# Design review: a minibinder for a Gcp-like protein

The target is a Gcp-like domain-containing protein from the Patescibacteria group.

Target sequence: MKALAILAQDINRLTVGWVEDGGLVRETEFASGPESCLSSIDRFLKEQGRSIDEAEAVLVVNGPGAFTAIRASTTLANAIAFARSIPVHTAENPTRLPLRELVAAGAFRPGNGYAVPVYDRPPHITLPKRV

Starting binder sequence: KIRLKLKKFGGNEYEVNAVYEEKDENGNKKLAIFGFMFDTKTGELSLVQPLELWKKLSKEERKEVLKEVKEYLKEKGLEVKKIKDEDFKDFLKN

The two are predicted to dock like this:
């Protein structure tokens, strides 16, 4: 199974990967903010002579992480998957493992068929989030 | 021409994905993809990703996308009361 992987837990760092049959084939880290996530993915695929049409799933780290980075990357993963009619698999990454280790551990799971973001929580927070 | 999908995130938050076909300057088809967030408590719709593609749309194209998203949400029982995008705030005030 060929998959595009997206990991952006911080606002200035994006890792894009290509996975085949549960193995990480290639990854690239970009010094990209949330606004450049799509263009970084396009560049990653182009540099390898690949098309997003080859992907059979999108893998995304849905958190925890910085609000803007996690929301942007999960929303983009969901939108790509919807556009291509492919599933989204997610992994929570609280210990901030690199993408290679997440893939090797089989950490990405299908869940509800789309990514739901998990944001960073400071210690001693007892108040509900704004809803 | 706009494909839409609603996703519930939990609490009062929903995501709306929109997929829109357009042509590049050479006439080749390409897909524009967008993610919006809707807050049921405030009725606020906001663009999450990707802002760079959103800014490339004309004002008329942005209005059409937002109209389609609003109608889709209304069909789902969700009413948009304001849009965080500065270009469309006045569109919803009246």

Every structure and every effect on binding described here is a computed prediction, not a laboratory measurement.

## 1. Leu4Phe

With Leu4Phe in place, predicted binding is about the same as for the starting sequence, which remains the baseline. On the binder's first strand, leucine and phenylalanine both only graze target Phe82, so the larger ring seems to find little extra surface to cover.

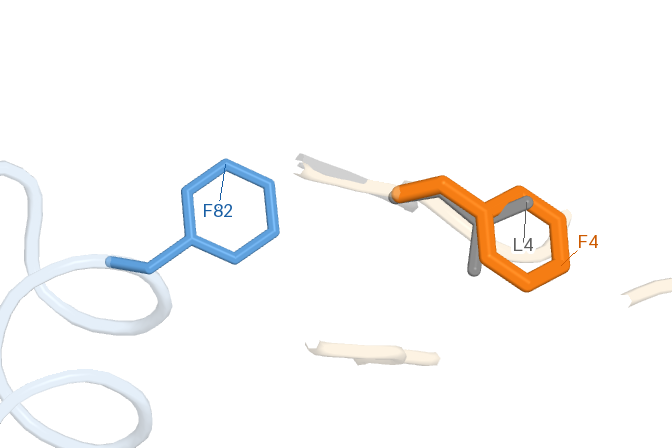
Leu4Phe beside target Phe82, with the old side chain in gray, the new one in orange and the target in blue. Throughout, dashed lines are the polar contacts of just the one model drawn; the text follows the consensus of the predictions, so the two can differ.

## 2. Arg3Tyr

When Arg3Tyr is applied, binding is expected to weaken sharply. Binder Arg3, on the first strand, rests against target Phe82 and hydrogen-bonds to the backbone of target Ala83. A rigid tyrosine may be unable to do both, but the variant cannot be placed reliably, so its contacts are unknown.

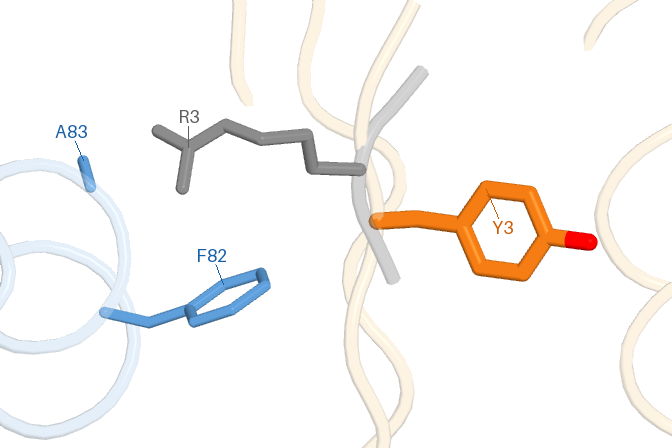
Arg3Tyr laid onto the earlier design's pose, with target Phe82 and Ala83.

## 3. Arg3Val

The Arg3Val design is predicted to underperform the baseline. Valine still touches target Phe82, but its side chain cannot hydrogen-bond to target Ala83. The binder shifts, its Lys8 and Phe9 lose contacts with target Tyr114, and new salt bridges elsewhere apparently fail to compensate.

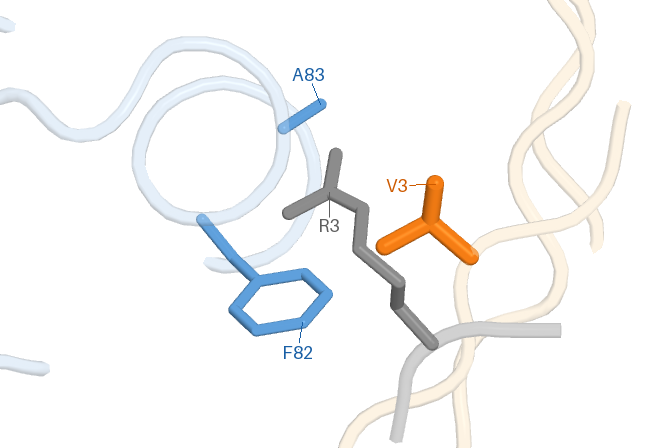
Arg3Val with target Phe82 and Ala83.

## 4. Lys7Phe

With Lys7Phe, modelled binding is stronger, and this design becomes the baseline. Both side chains reach from the first strand to target Asn78 and Tyr114, where an uncharged, hydrophobic group plausibly fits better than lysine. The gain comes even though binder Asn17 loses its packing against target Asn78 and Phe82.

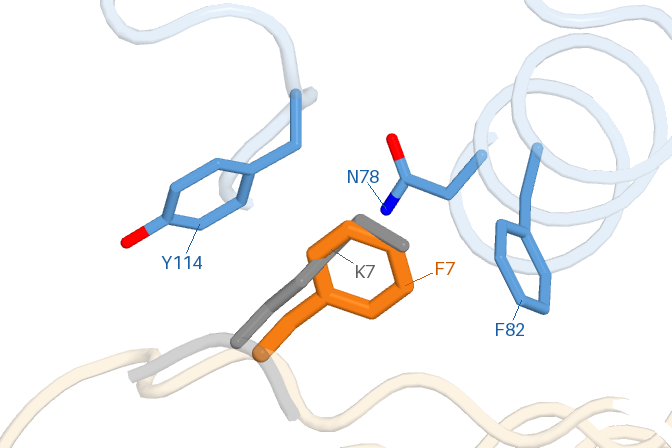
Lys7Phe with target Asn78, Phe82 and Tyr114.

## 5. Val19Leu

Applying Val19Leu is expected to weaken binding. Like valine, leucine on the second strand meets target Phe82 and Ala83. However, binder Arg3 loses its hydrogen bonds to their backbone, and binder Ile33 parts from target Ile80. The longer side chain may prop the sheet away from the target helix.

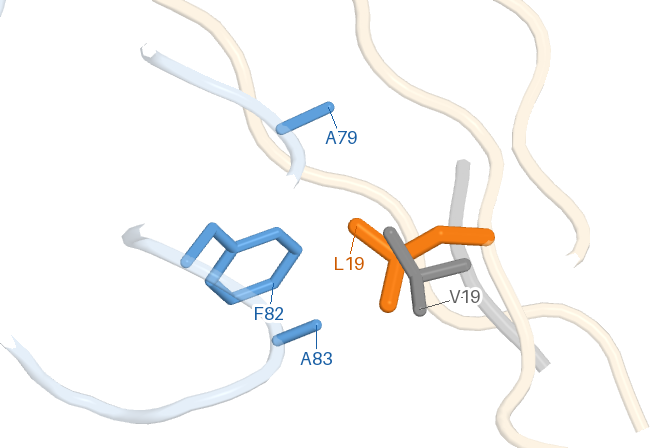
Val19Leu with target Ala79, Phe82 and Ala83.

## 6. Arg3Ala

Assessed with Arg3Ala, the binder falls short of the baseline in predicted binding. Alanine keeps some contact with target Phe82 but gives up the hydrogen bonds to the backbone of target Phe82 and Ala83. As with valine, nonpolar contact alone seems a poor replacement for arginine's reach and hydrogen-bond donors.

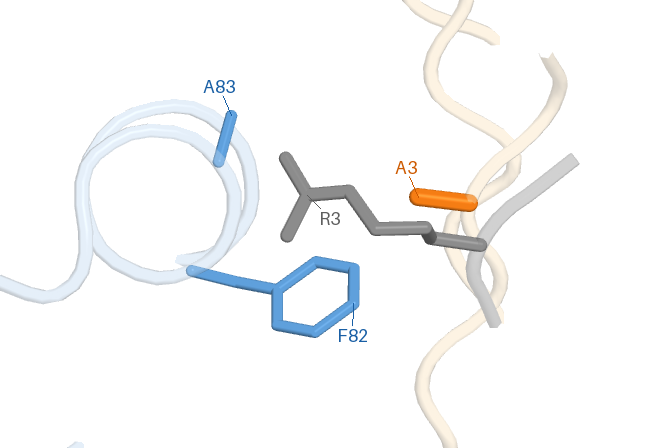
Arg3Ala with target Phe82 and Ala83.

## 7. Ala18Ile

With Ala18Ile in place, predicted binding is stronger, and the substitution joins Phe7 in the baseline. Neither residue at this second-strand position makes lasting contact with the target. The pose shifts: binder Asn17 hydrogen-bonds to the backbone of target Ala79 and regains target Phe82, while binder Glu13 loses its salt bridge to target Arg71. The benefit is probably indirect, perhaps because β-branched isoleucine steadies the strand.

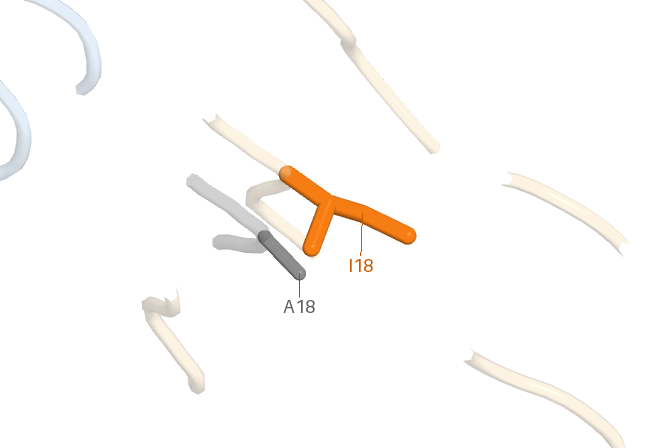
Ala18Ile, with no target residue near enough to draw.

## 8. Leu4Ile

When Leu4Ile is applied, computed binding weakens. Isoleucine only brushes target Phe82, as leucine does, but the binder moves and its Asn17 loses both newly gained contacts. Branching close to the backbone may alter how the first strand sits, which would fit the tolerance for phenylalanine here.

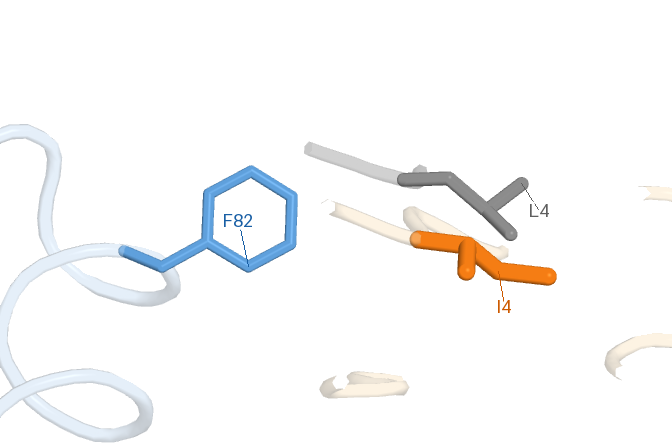
Leu4Ile with target Phe82.

## 9. Gln49Glu

The Gln49Glu design is predicted to trail the baseline. This binder loop residue goes from touching target Ala72 and Thr75 to touching target Ala72 and Leu76 as the pose shifts. A charged carboxylate is probably harder to bury against these uncharged residues than a neutral amide.

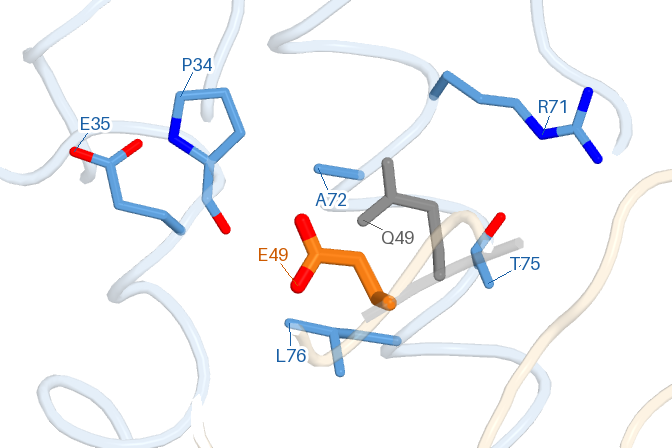
Gln49Glu with target residues including Ala72, Thr75 and Leu76.

## 10. Asp90Glu

With Asp90Glu, modelled binding is weaker than for the baseline. Aspartate on the binder's third helix lies against target Thr126, whereas glutamate finds no consistent partner. The pose changes, and binder Leu53 leaves target Leu38. Since the charge is unchanged, the extra length is the likelier cause.

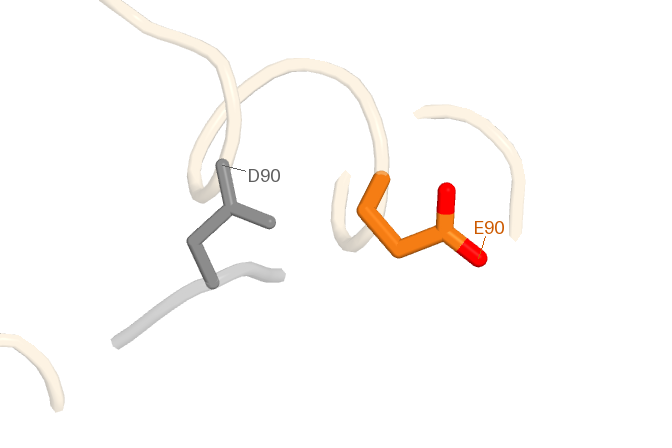
Asp90Glu, with the old binder laid onto the new pose and no target residue near enough to draw.

## 11. Arg3Tyr

When Arg3Tyr is applied to the baseline carrying Phe7 and Ile18, binding is expected to weaken. This time tyrosine can be placed, lying against target Phe82 without arginine's hydrogen bonds to the target backbone. The binder shifts, and its Asn17 and Val19 both lose target Phe82. Aromatic packing does not appear to replace those bonds.

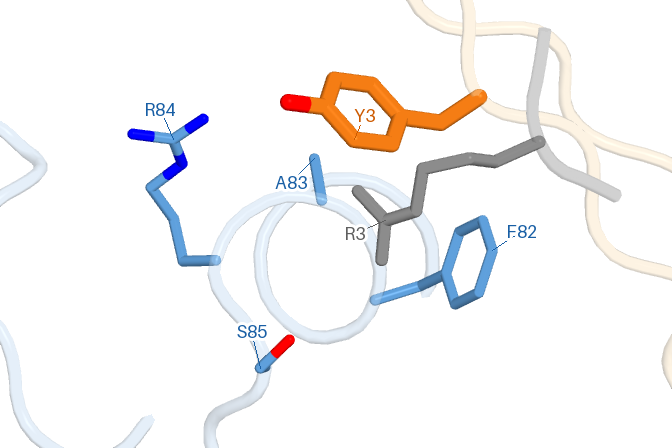
Arg3Tyr with target Phe82, Ala83, Arg84 and Ser85.

## 12. Lys5Gln

Assessed with Lys5Gln, the binder is predicted to underperform the baseline. Either first-strand side chain leans on target Phe82, but binder Asn17 loses its hydrogen bond to target Ala79. Lysine's long chain and positive charge may suit the aromatic ring better, though the contacts do not settle this.

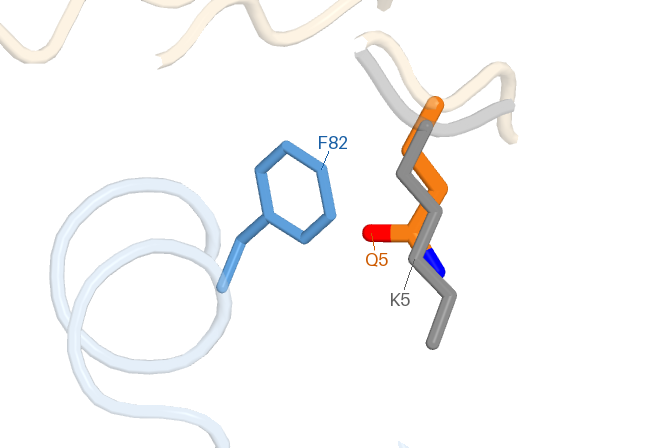
Lys5Gln with target Phe82.

## 13. Ser46Tyr

With Ser46Tyr in place, computed binding is weaker than for the baseline. Neither residue on the fourth strand engages the target consistently, yet the pose moves and binder Glu15 loses its hydrogen bond to target Thr75. The added bulk may disturb the interface indirectly.

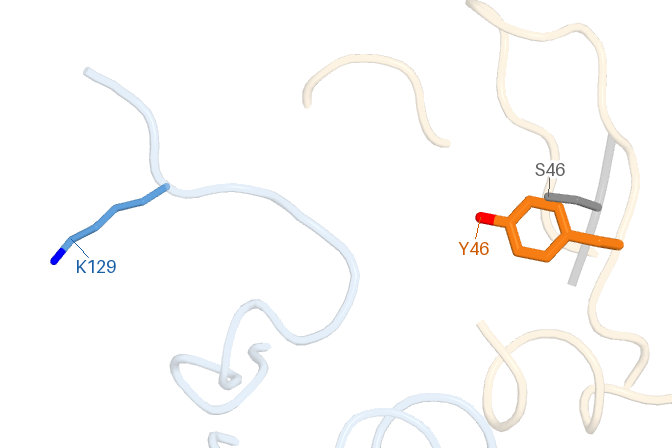
Ser46Tyr with target Lys129.

## 14. Phe9Glu

Applying Phe9Glu is expected to weaken binding greatly. Binder Phe9, on the first strand, nestles against a target loop at Tyr114, Val116 and Pro117. The variant has no dependable pose, but replacing a ring with a charge on this largely hydrophobic patch is a likely cause.

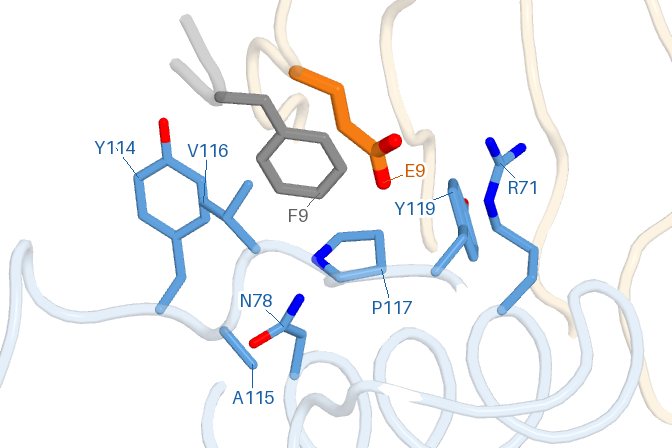
Phe9Glu with target residues including Tyr114, Val116 and Pro117.

## 15. Phe7Leu

The Phe7Leu design is predicted to outperform the baseline and replaces it. Leucine keeps the contacts with target Asn78 and Tyr114, while binder Asn17 loses its hydrogen bond to target Ala79, so the contacts do not explain the gain. Comparing lysine, phenylalanine and leucine suggests a site that favors a moderately sized hydrophobic group.

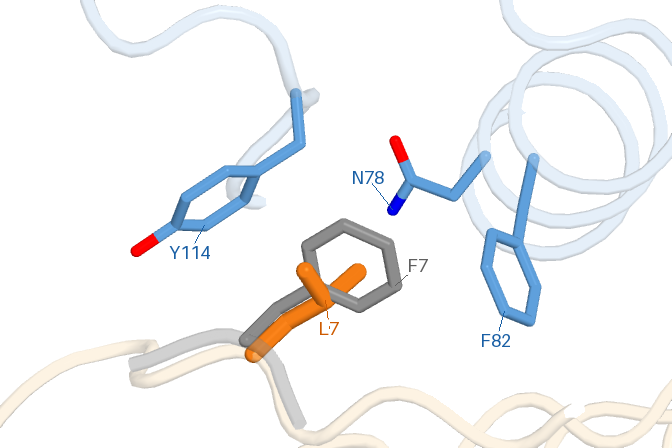
Phe7Leu with target Asn78, Phe82 and Tyr114.

## 16. Val19Ile

With Val19Ile, predicted binding is far weaker than for the baseline. Isoleucine still meets target Phe82 and Ala83, but binder Ile33 loses target Ile80, as it does with Val19Leu, and binder Glu52 stops packing against target Leu38. Even one extra carbon seems too much at this position.

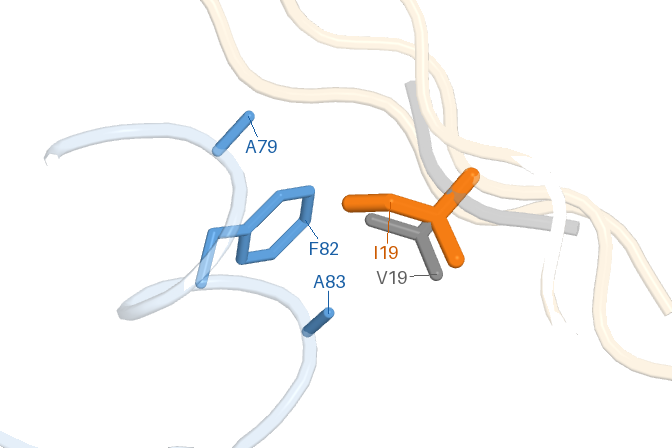
Val19Ile with target Ala79, Phe82 and Ala83.

## 17. Glu52Arg

When Glu52Arg is applied, modelled binding weakens. Glutamate on the binder's first helix hydrogen-bonds to the backbone of target Cys37, Leu38 and Ser39, and to that serine's side chain. Arginine bonds only to target Ser36. These residues lie near the start of a target helix, where free backbone NH groups probably favor a carboxylate over a positive charge.

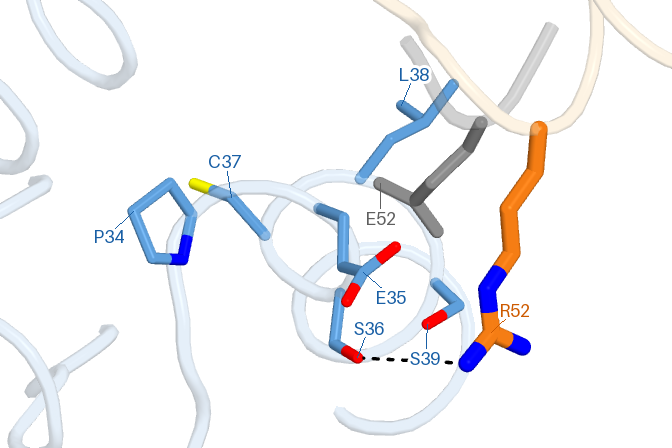
Glu52Arg with target Pro34 through Ser39.

## 18. Glu15Lys

Assessed with Glu15Lys, the binder falls far below the baseline in predicted binding. Binder Glu15, on the second strand, forms a salt bridge with target Arg71 and hydrogen-bonds to target Thr75 and Asn78. Lysine would likely repel the arginine and cannot accept hydrogen bonds, although the variant's placement is too uncertain to show this.

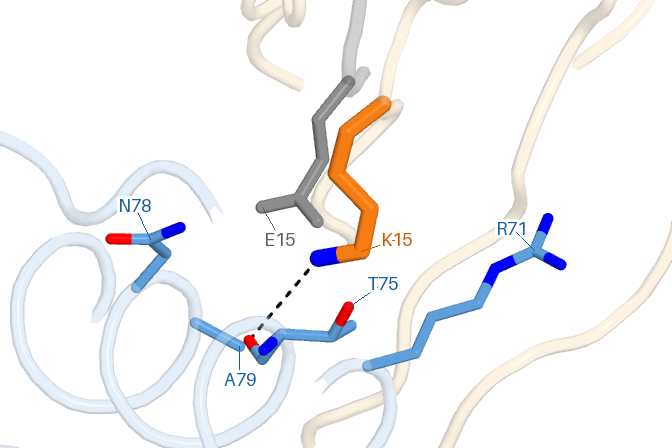
Glu15Lys with target Arg71, Thr75, Asn78 and Ala79.

## 19. Phe9Val

With Phe9Val in place, computed binding is weaker than for the baseline. Valine retains target Pro117 but no longer reaches target Tyr114 or Val116. Together with Phe9Glu, this suggests that the position needs both size and hydrophobicity.

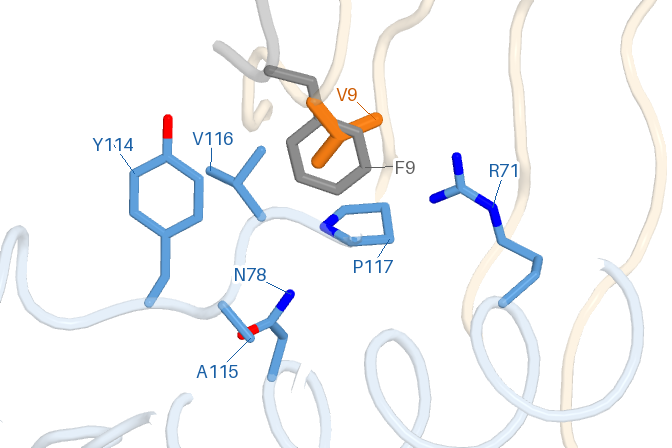
Phe9Val with target residues including Tyr114, Val116 and Pro117.

## The resulting binder

Design 15 is the best overall. It carries Lys7Leu, reached by way of phenylalanine, and Ala18Ile. Its predicted binding is far better than that of the starting sequence, and its interface is modelled with confidence.

Final binder sequence: KIRLKLLKFGGNEYEVNIVYEEKDENGNKKLAIFGFMFDTKTGELSLVQPLELWKKLSKEERKEVLKEVKEYLKEKGLEVKKIKDEDFKDFLKN

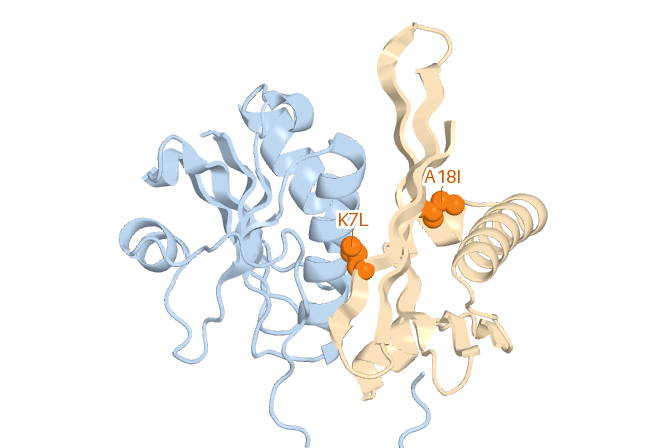
The final complex, with the target in pale blue, the binder in pale orange and side chains that differ from the start as orange spheres.

## What this target wants

The predictions favor a binder sheet lying along the target helix from Arg71 to Ala83, with carefully sized hydrophobic side chains. Leucine does best at binder position 7, beside target Asn78 and Tyr114. A large ring suits position 9, against the target loop from Tyr114 to Pro117, and compact valine suits position 19, against target Phe82 and Ala83. Binder Ile18 appears to help indirectly.

They also favor well-placed charges. Binder Arg3 bonds to the target backbone at Phe82 and Ala83, and binder Lys5 lies on target Phe82. Binder Glu15 engages target Arg71, Thr75 and Asn78, while binder Glu52 meets the target backbone from Cys37 to Ser39. The salt bridge from binder Glu13 to target Arg71 looks dispensable, since the best design lacks it and several poorer ones regain it.

On the binder, the predictions argue against replacing Arg3, reversing the charge at 15 or 52, enlarging 19, shrinking 9, or putting an acid at 9 or 49. Positions with little target contact also need care, as Leu4Ile, Ser46Tyr and Asp90Glu each shift the pose and weaken predicted binding.